Researcher: The target is a metallo-beta-lactamase domain-containing protein from Thermoprotei: MKIVKFVLSPLHTNCYVIYSNVEAMAIDPGWPQGVEAIVKFLDDLGLKLKFVVATHGHFDHVLGVAKLKELTDFTFLTHVADLPLIKEAHVLARKLFNVSTSEVPEPDSYVVEGSELSLAGVKLKVLETPGHTMGSITLVGEDVAFTGDTLFKGTIGRVDFPHSSSKAMVESLRKLANLPKNTTLYPGHGEHTRLDEELLRNYYLRKALKKL

The starting binder is a nanobody, numbered sequentially along its chain: QVQLVESGGGLVQAGDSLRLSCAASGRTFSKYDMGWFRQALGKEREFVAVINRQGGVTYYTDSVKGRFTISRDNAKNTVYLQMNSLKPEDTAVYYCARNRFPRSVKPDLEERYAYWGQGTQVTVSS

This is the structural model for those sequences.
């Protein structure tokens, strides 16, 4: 399994492209500008885009989906609890960044805790990790996890939105802490990191885990 | 009207493999998630596996993870259950089911399924 990062959006959202053999998936194609580079990358390598997964429904993780559907075919997946956020994503982007974008398409299917995504014999497992949003998910592969905006290098996701829950975040962080310690974390923003480093040095993660 | 017909059941030894098929009638097969359930003698029917309408997104009950594989072929209106490393505990009547809704949010709930096959018996001897 190979992982490539494209940084999209004014918020510097990490869009990950994951591929094995001739199948690929994209995680959080957050902005319409930049998805053409993703399609070119896929075409240059002869990859078929199978899935697009939103780790959560905030605008900077989903606004590229509509443009990407114009350019290529895929199955759009997310958790149903974030559908309201997805539906308002274009409105919020206009309000905050004065941009006009297409509405995000409705997801083709929903995922839940324990759902498995198959990519040319490679499997990713869905963990529900609510807190930042109530539909936040983490995708777990072999020695890797795509944590969206739940767990970052050196910090955790915000939980001060009306649609957030600090209590759910603590439970979700406890769930992530139970992953193998050598797991590489690929967050929605910033640099990738390791779970063992975050357990030792991430003040906010350590504080959340002590609040048992 | 949707009809589901399971096939491929039988008597096998522990450790053997078996492939179940479920042929669906009607034009709407590709619009719905498809599931497998099973019922052992004297027990309630239990969820086994589900696959999304496009294929590639799956969910399994814990006792079959790593051993069973659900798949579908929308061109043939067929869903499959490949059962490897069979155990005596897998002995049951296996039912194919179509989800009541085009998109399911609780895929393991029996109440979410509207159409059922008659079942096919799988017996695993030790």
């Amino acid at each position: 399994m190979k992982i490539v990062k494209f940084v999209l959006s004014p918020l510097h959202t990490n869009c990950y492209v994951i591929y094995s053999n001739v199948e690929a998936m994209a995680i959080d194609p957050g902005w319409p500008q930049g998805v053409e580079a993703i399609v070119k990358f896929l075409d240059d390598l002869g990859l078929k885009l199978k899935f697009v997964v939103a780790t959560h429904g905030h605008f900077d993780h989903v606004l590229g989906v509509a443009k990407l559907k114009e350019l290529t075919d895929f199955t759009f997946l997310t958790h149903v609890a974030d559908l309201p956020l997805i539906k308002e994503a274009h409105v919020l982007a206009r309000k905050l960044f004065n941009v006009s974008t297409s509405e995000v398409p409705e997801p083709d299917s929903y995922v839940v805790e324990g759902s498995e995504l198959s990519l040319a014999g490679v499997k990713l497992k869905v963990l529900e990790t609510p807190g930042h949003t109530m539909g936040s998910i983490t995708l777990v592969g072999e020695d890797v996890a795509f944590t969206g905006d739940t767990l970052f290098k050196g910090t955790i996701g915000r939980v001060d939105f009306p649609h957030s829950s600090s209590k759910a975040m603590v439970e979700s962080l406890r769930k992530l802490a139970n992953l193998p310690k050598n797991t590489t974390l690929y967050p929605g923003h910033g640099e990738h990191t390791r779970l063992d480093e975050e357990l030792l040095r991430n003040y906010y993660l350590r504080k959340a885990l002590k609040k048992l | 009207q949707v009809q589901l017909v399971e096939s491929g059941g039988g008597l096998v030894q522990a450790g053997d493999s078996l492939r179940l098929s479920c042929a669906a009638s009607g034009r709407t097969f590709s619009k719905y998630d498809m599931g497998w359930f099973r019922q052992a003698l004297g027990k309630e029917r239990e969820f086994v596996a589900v696959i999304n309408r496009q294929g590639g997104v799956t969910y399994y009950t814990d006792s079959v993870k790593g051993r069973f594989t659900i798949s579908r072929d929308n061109a043939k209106n067929t869903v499959y259950l490949q059962m490897n490393s069979l155990k005596p505990e897998d002995t049951a009547v296996y039912y194919c089911a179509r989800n009541r809704f085009p998109r399911s949010v609780k895929p393991d709930l029996e109440e979410r399924y509207a159409y059922w096959g008659q079942g096919t018996q799988v017996t695993v001897s030790s």

Modeller: Every structure and effect here is predicted, and none comes from measurement.

Researcher: The first candidate has histidine in place of Val57 and tryptophan in place of Val105. What happens?

Modeller: Val57 rests against the target's Phe51 and Leu77, and Val105 against its Val80 and Tyr110. The pair is predicted to destabilize the complex greatly, leaving no reliable placement. Either larger ring may crowd its site.

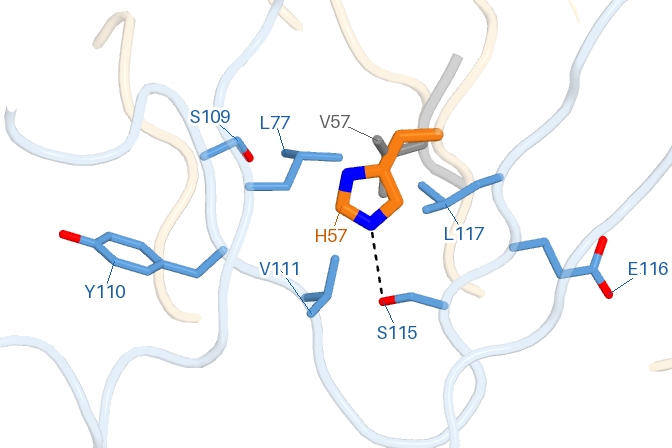
Histidine in place of Val57 near the target's Leu77 and Val111, with the old side chain gray, the new one orange and target residues blue. In every panel, a dashed line is a polar contact in that particular model; the discussion ignores those that don't recur across predictions.

Researcher: And tryptophan in place of Val105 with tyrosine in place of Pro107?

Modeller: Val105 meets the target's Val80 and Tyr110, and Pro107 its Val112. This is a far poorer predicted binder, with an uncertain position. This stretch of CDR3 may need compact residues, or proline's rigidity.

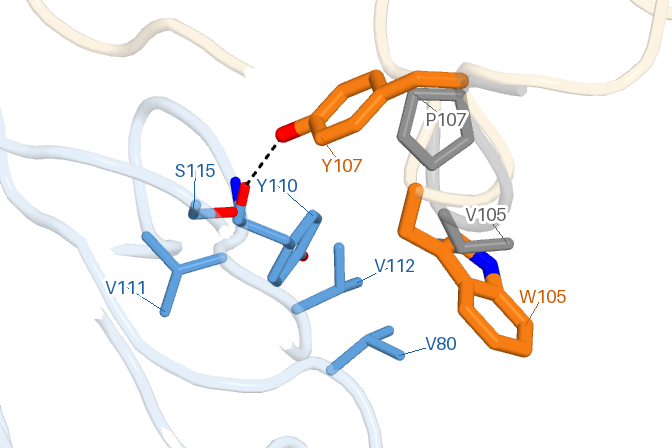
Tryptophan and tyrosine in place of Val105 and Pro107, near the target's Val80, Tyr110 and Val112.

Researcher: What about threonine in place of Tyr59?

Modeller: Tyr59 lies over the target's Gly114. The mutation is predicted to destabilize the complex, and the new contacts are unclear. Threonine may be too short to cover the glycine.

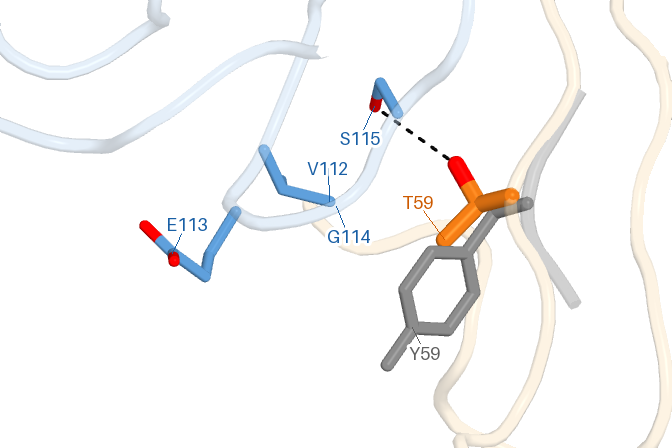
Threonine in place of Tyr59, near the target's Gly114.

Researcher: What does isoleucine in place of Arg53 do?

Modeller: Arg53 leans on the target's Asp108 and hydrogen-bonds to its backbone. The candidate is a much poorer predicted binder, without a dependable pose, perhaps because isoleucine's side chain cannot donate that bond.

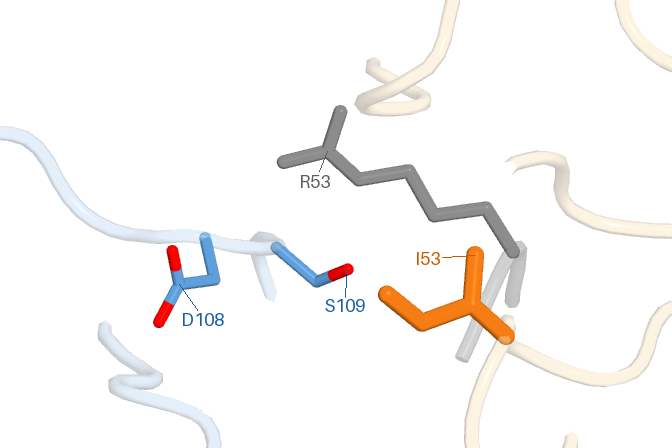
Isoleucine in place of Arg53, near the target's Asp108 and Ser109.

Researcher: How about serine in place of Asn52 and asparagine in place of Gln54?

Modeller: Both original residues hydrogen-bond to the target's Ser109, and Gln54 also touches its Thr75. These mutations are predicted to destabilize the complex severely. No clear arrangement emerges, but the shorter side chains may fail to reach.

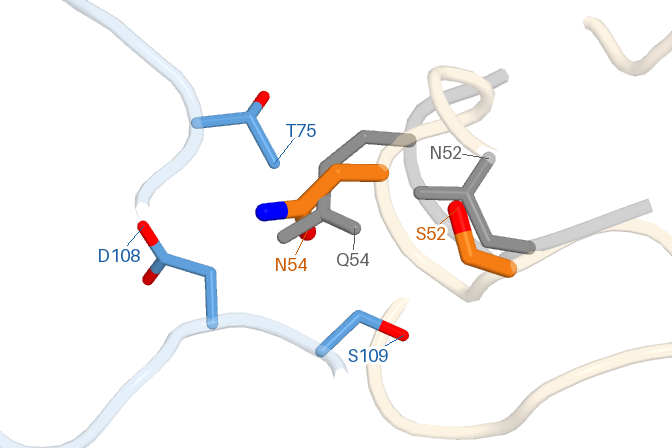
Serine and asparagine in place of Asn52 and Gln54, near the target's Thr75 and Ser109.

Researcher: And glutamate in place of Val57, which contacts the target's Phe51 and Leu77?

Modeller: That makes a far poorer predicted binder, which cannot be placed with confidence. Burying a charge against those hydrophobic residues is probably costly.

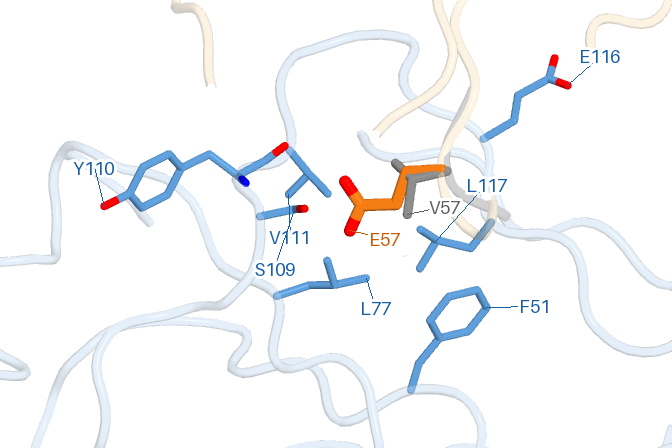
Glutamate in place of Val57, overlaid on the earlier pose near the target's Phe51 and Leu77.

Researcher: What about leucine in place of Gln54, glutamate in place of Gly56 and phenylalanine in place of Pro107?

Modeller: Gln54 meets the target's Thr75 and Ser109, Gly56 shares a backbone hydrogen bond with its Ser118, and Pro107 touches its Val112. The trio is predicted to destabilize the complex greatly. The geometry is unresolved, and no single mutation can be blamed.

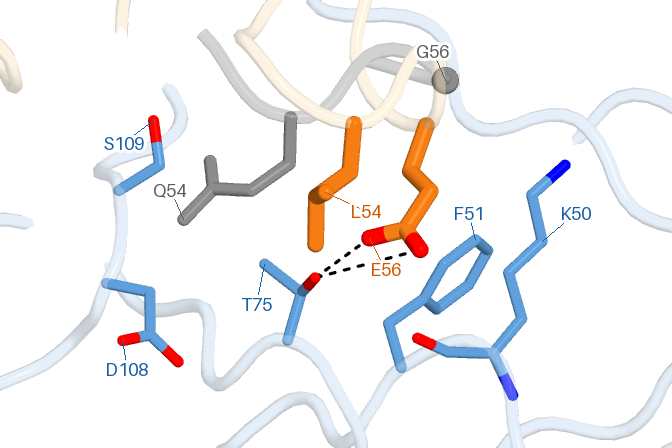
Leucine and glutamate in place of Gln54 and Gly56, near the target's Phe51, Thr75 and Ser109.

Researcher: And serine in place of Asn52, isoleucine in place of Thr58 and lysine in place of Val105?

Modeller: Asn52 bonds to the target's Ser109, Thr58 pairs backbones with its Glu116, and Val105 meets its Val80 and Tyr110. This is a much poorer predicted binder with no settled pose, so the starting design remains the running best. Lysine's charge on a hydrophobic patch is one possible cause.

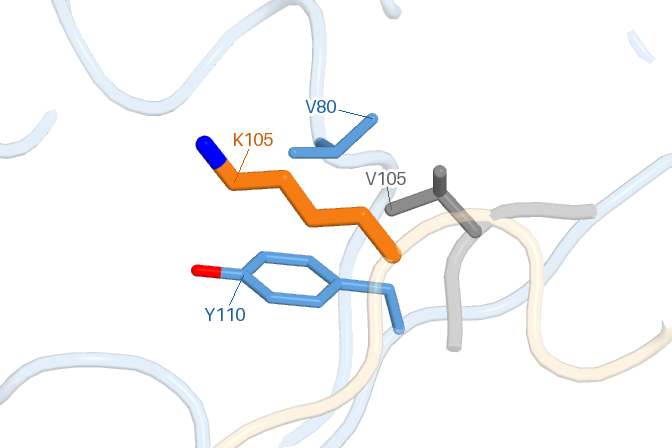
Lysine in place of Val105, near the target's Val80 and Tyr110.

Researcher: What about isoleucine in place of Gly56 and leucine in place of Tyr59?

Modeller: Gly56 bonds to the backbone of the target's Ser118, and Tyr59 covers its Gly114. The pair is predicted to stabilize the complex greatly, giving a new running best. Ile56 trades the backbone bond for contact with the target's Phe51 and Thr75, while Leu59 still covers the glycine. Val57 leaves the target's Phe51 and gains its Val111. Added hydrophobic packing plausibly helps, though neither mutation is isolated.

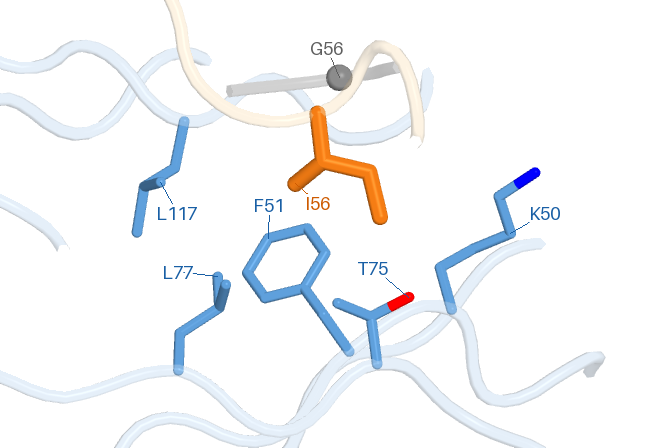
Isoleucine in place of Gly56, near the target's Phe51 and Thr75.

Researcher: From there, what does arginine in place of the binder's Leu109 do?

Modeller: Leu109 has no lasting contact with the target. Predicted binding is essentially unchanged, and the mutation is dropped. Arginine finds no steady partner either, which may explain it.

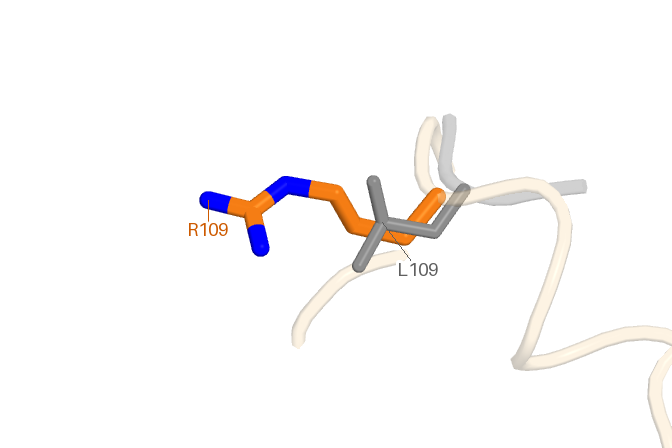
Arginine in place of Leu109, with no target residue close enough to draw.

Researcher: And proline in place of Val57, which now touches the target's Leu77, Val111 and Leu117?

Modeller: It is predicted to destabilize the complex sharply, leaving the placement uncertain. Proline may distort the backbone beside Thr58's bond to the target's Glu116.

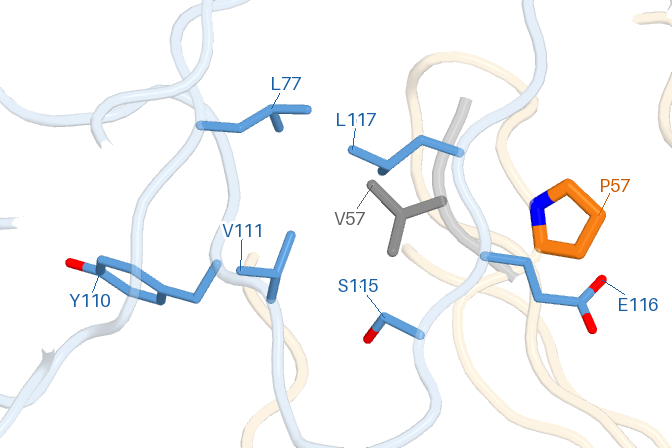
Proline in place of Val57, overlaid on the earlier pose near the target's Leu77, Val111 and Leu117.

Researcher: How about tyrosine in place of Gln54 and methionine in place of Ser104?

Modeller: Gln54 contacts the target's Thr75 and Ser109, while Ser104 grazes its Tyr110. The candidate is a comparable predicted binder and is not kept. Tyr54 lies against the target's Thr75, Asp108 and Ser109 without glutamine's hydrogen bond, and Met104 only skims the surface. Arg103 gains a backbone bond to the target's Tyr110, but it, Arg53 and Val105 also lose contacts. Gains and losses may cancel.

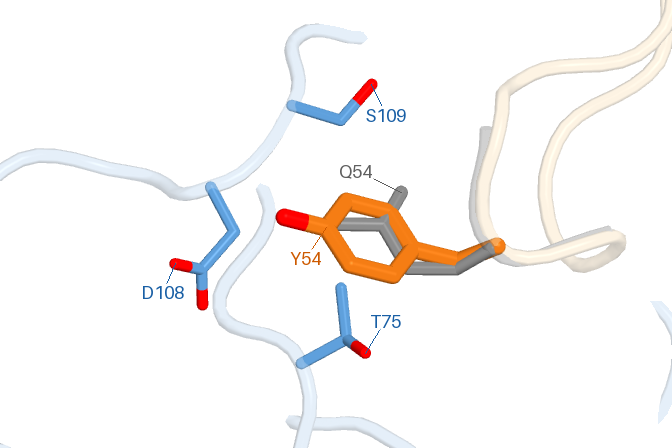
Tyrosine in place of Gln54, near the target's Thr75, Asp108 and Ser109.

Researcher: What about aspartate in place of Ser104, which just brushes the target's Tyr110?

Modeller: This is a better predicted binder and becomes the running best. Asp104 makes the same faint contact, and Pro107 loses the target's Val112, so the contacts do not explain the gain.

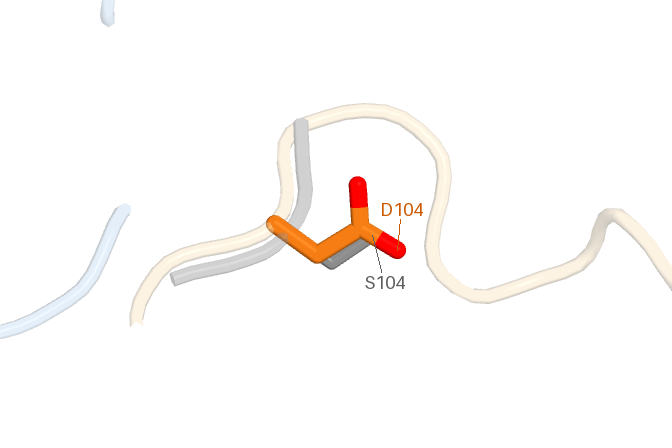
Aspartate in place of Ser104, with no target residue close enough to draw.

Researcher: And lysine in place of Arg53, serine in place of Asp104 and lysine in place of Ala114?

Modeller: Arg53 bonds to the backbone of the target's Asp108, Asp104 grazes its Tyr110, and Ala114 has no steady target partner. The combination is predicted to destabilize the complex. Lys53 keeps the bond, Lys114 stays unengaged and Pro107 regains the target's Val112, leaving the loss unexplained.

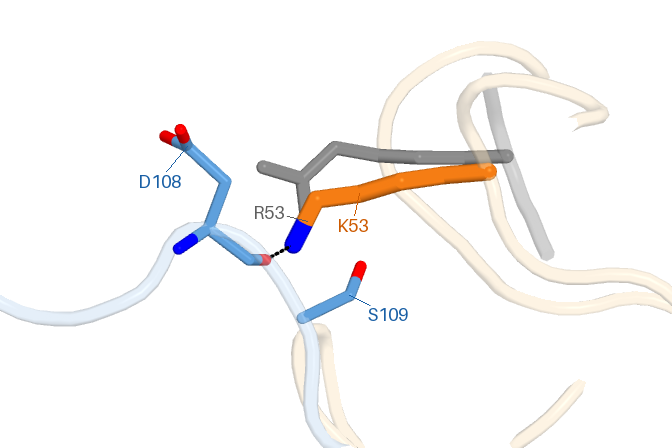
Lysine in place of Arg53, near the target's Asp108 and Ser109.

Researcher: What about lysine in place of Arg53 with glutamate in place of Arg112?

Modeller: Arg53 holds the backbone of the target's Asp108, while the binder's Arg112 makes no lasting contact. The result is a poorer predicted binder, so the running best stands. Lys53 preserves the bond and Pro107 recovers the target's Val112, but Arg103 slips off its Asp108, which may contribute.

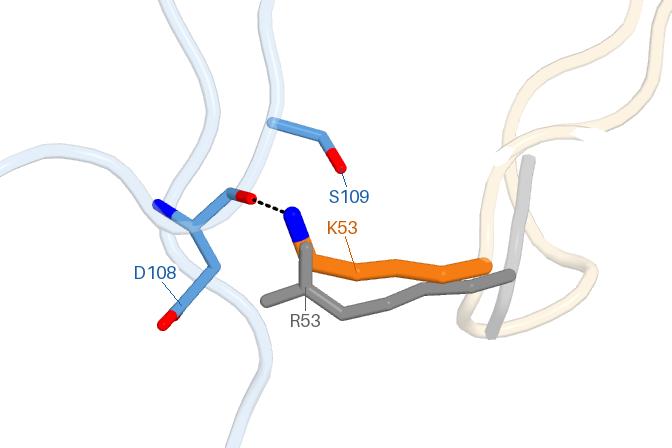
Lysine in place of Arg53, beside the target's Asp108 and Ser109.

Researcher: And lysine in place of Arg53, serine in place of Asp104 and glutamate in place of Arg112?

Modeller: Again, Arg53 bonds to the target's Asp108, Asp104 brushes its Tyr110, and Arg112 is unengaged. This set is predicted to stabilize the complex and is carried forward. Lys53 keeps the bond, Pro107 regains the target's Val112, and Arg103 stays against its Asp108. Glu112 has no steady contact. Only Ser104 distinguishes this from the previous candidate, so serine is favored here although aspartate was favored earlier. The preference seems to depend on the accompanying mutations.

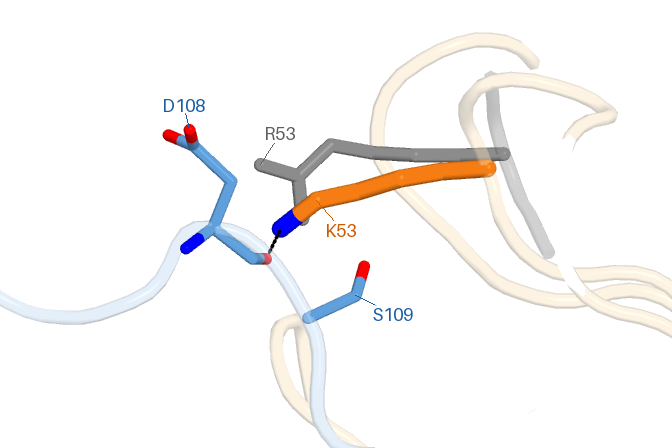
Lysine in place of Arg53, with the target's Asp108 and Ser109.

Researcher: What does phenylalanine in place of Leu59 do?

Modeller: Leu59 covers the target's Gly114. The candidate is a poorer predicted binder and is set aside. Phenylalanine touches the same glycine, so the contacts give no clear reason, though leucine's shape may fit better.

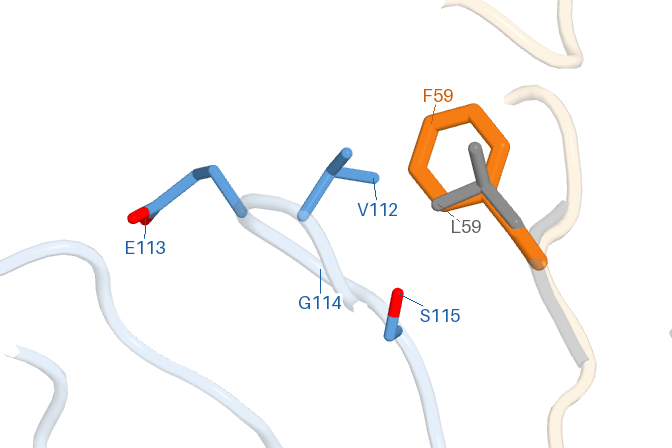
Phenylalanine in place of Leu59, near the target's Gly114.

Researcher: Which design is best overall?

Modeller: It carries Lys53, Ile56, Leu59 and Glu112, with Ser104 restored. It is a far better predicted binder than the start, with a confidently modelled interface: QVQLVESGGGLVQAGDSLRLSCAASGRTFSKYDMGWFRQALGKEREFVAVINKQGIVTLYTDSVKGRFTISRDNAKNTVYLQMNSLKPEDTAVYYCARNRFPRSVKPDLEEEYAYWGQGTQVTVSS

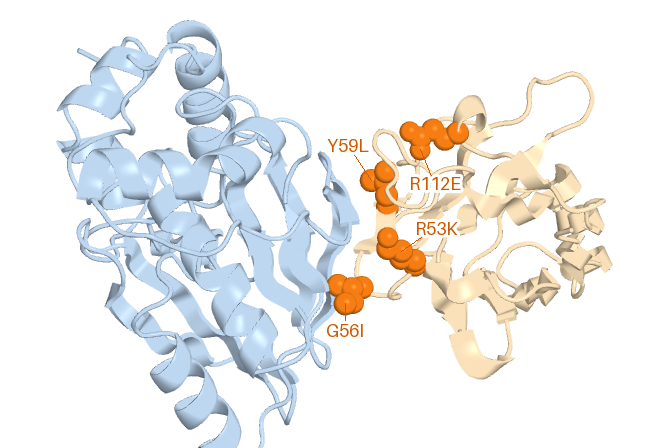
The final complex, with the target pale blue, the binder pale orange and side chains that differ from the start as orange spheres.

Researcher: What does this target want from a binder?

Modeller: The predictions favor aliphatic CDR2 side chains against the target's strands: Ile56 on its Phe51 and Thr75, Val57 among its Leu77, Val111 and Leu117, and Leu59 over its Gly114. Hydrogen bonds flank them, from Asn52 and Gln54 to the target's Ser109, from lysine or arginine at 53 to its Asp108 backbone, and from Thr58's backbone to that of its Glu116.

In CDR3, the favored design keeps compact Val105 on the target's Val80 and Tyr110, and Pro107 on its Val112. Arg103 forms a salt bridge with the target's Glu106, though no candidate tests its replacement.

The predictions argue against glutamate or proline at binder position 57, isoleucine at 53, and threonine or phenylalanine at 59. Bulk or charge at 105, aromatics at 107 and shorter residues at 52 and 54 also look unfavorable, but that evidence comes only from combined mutations.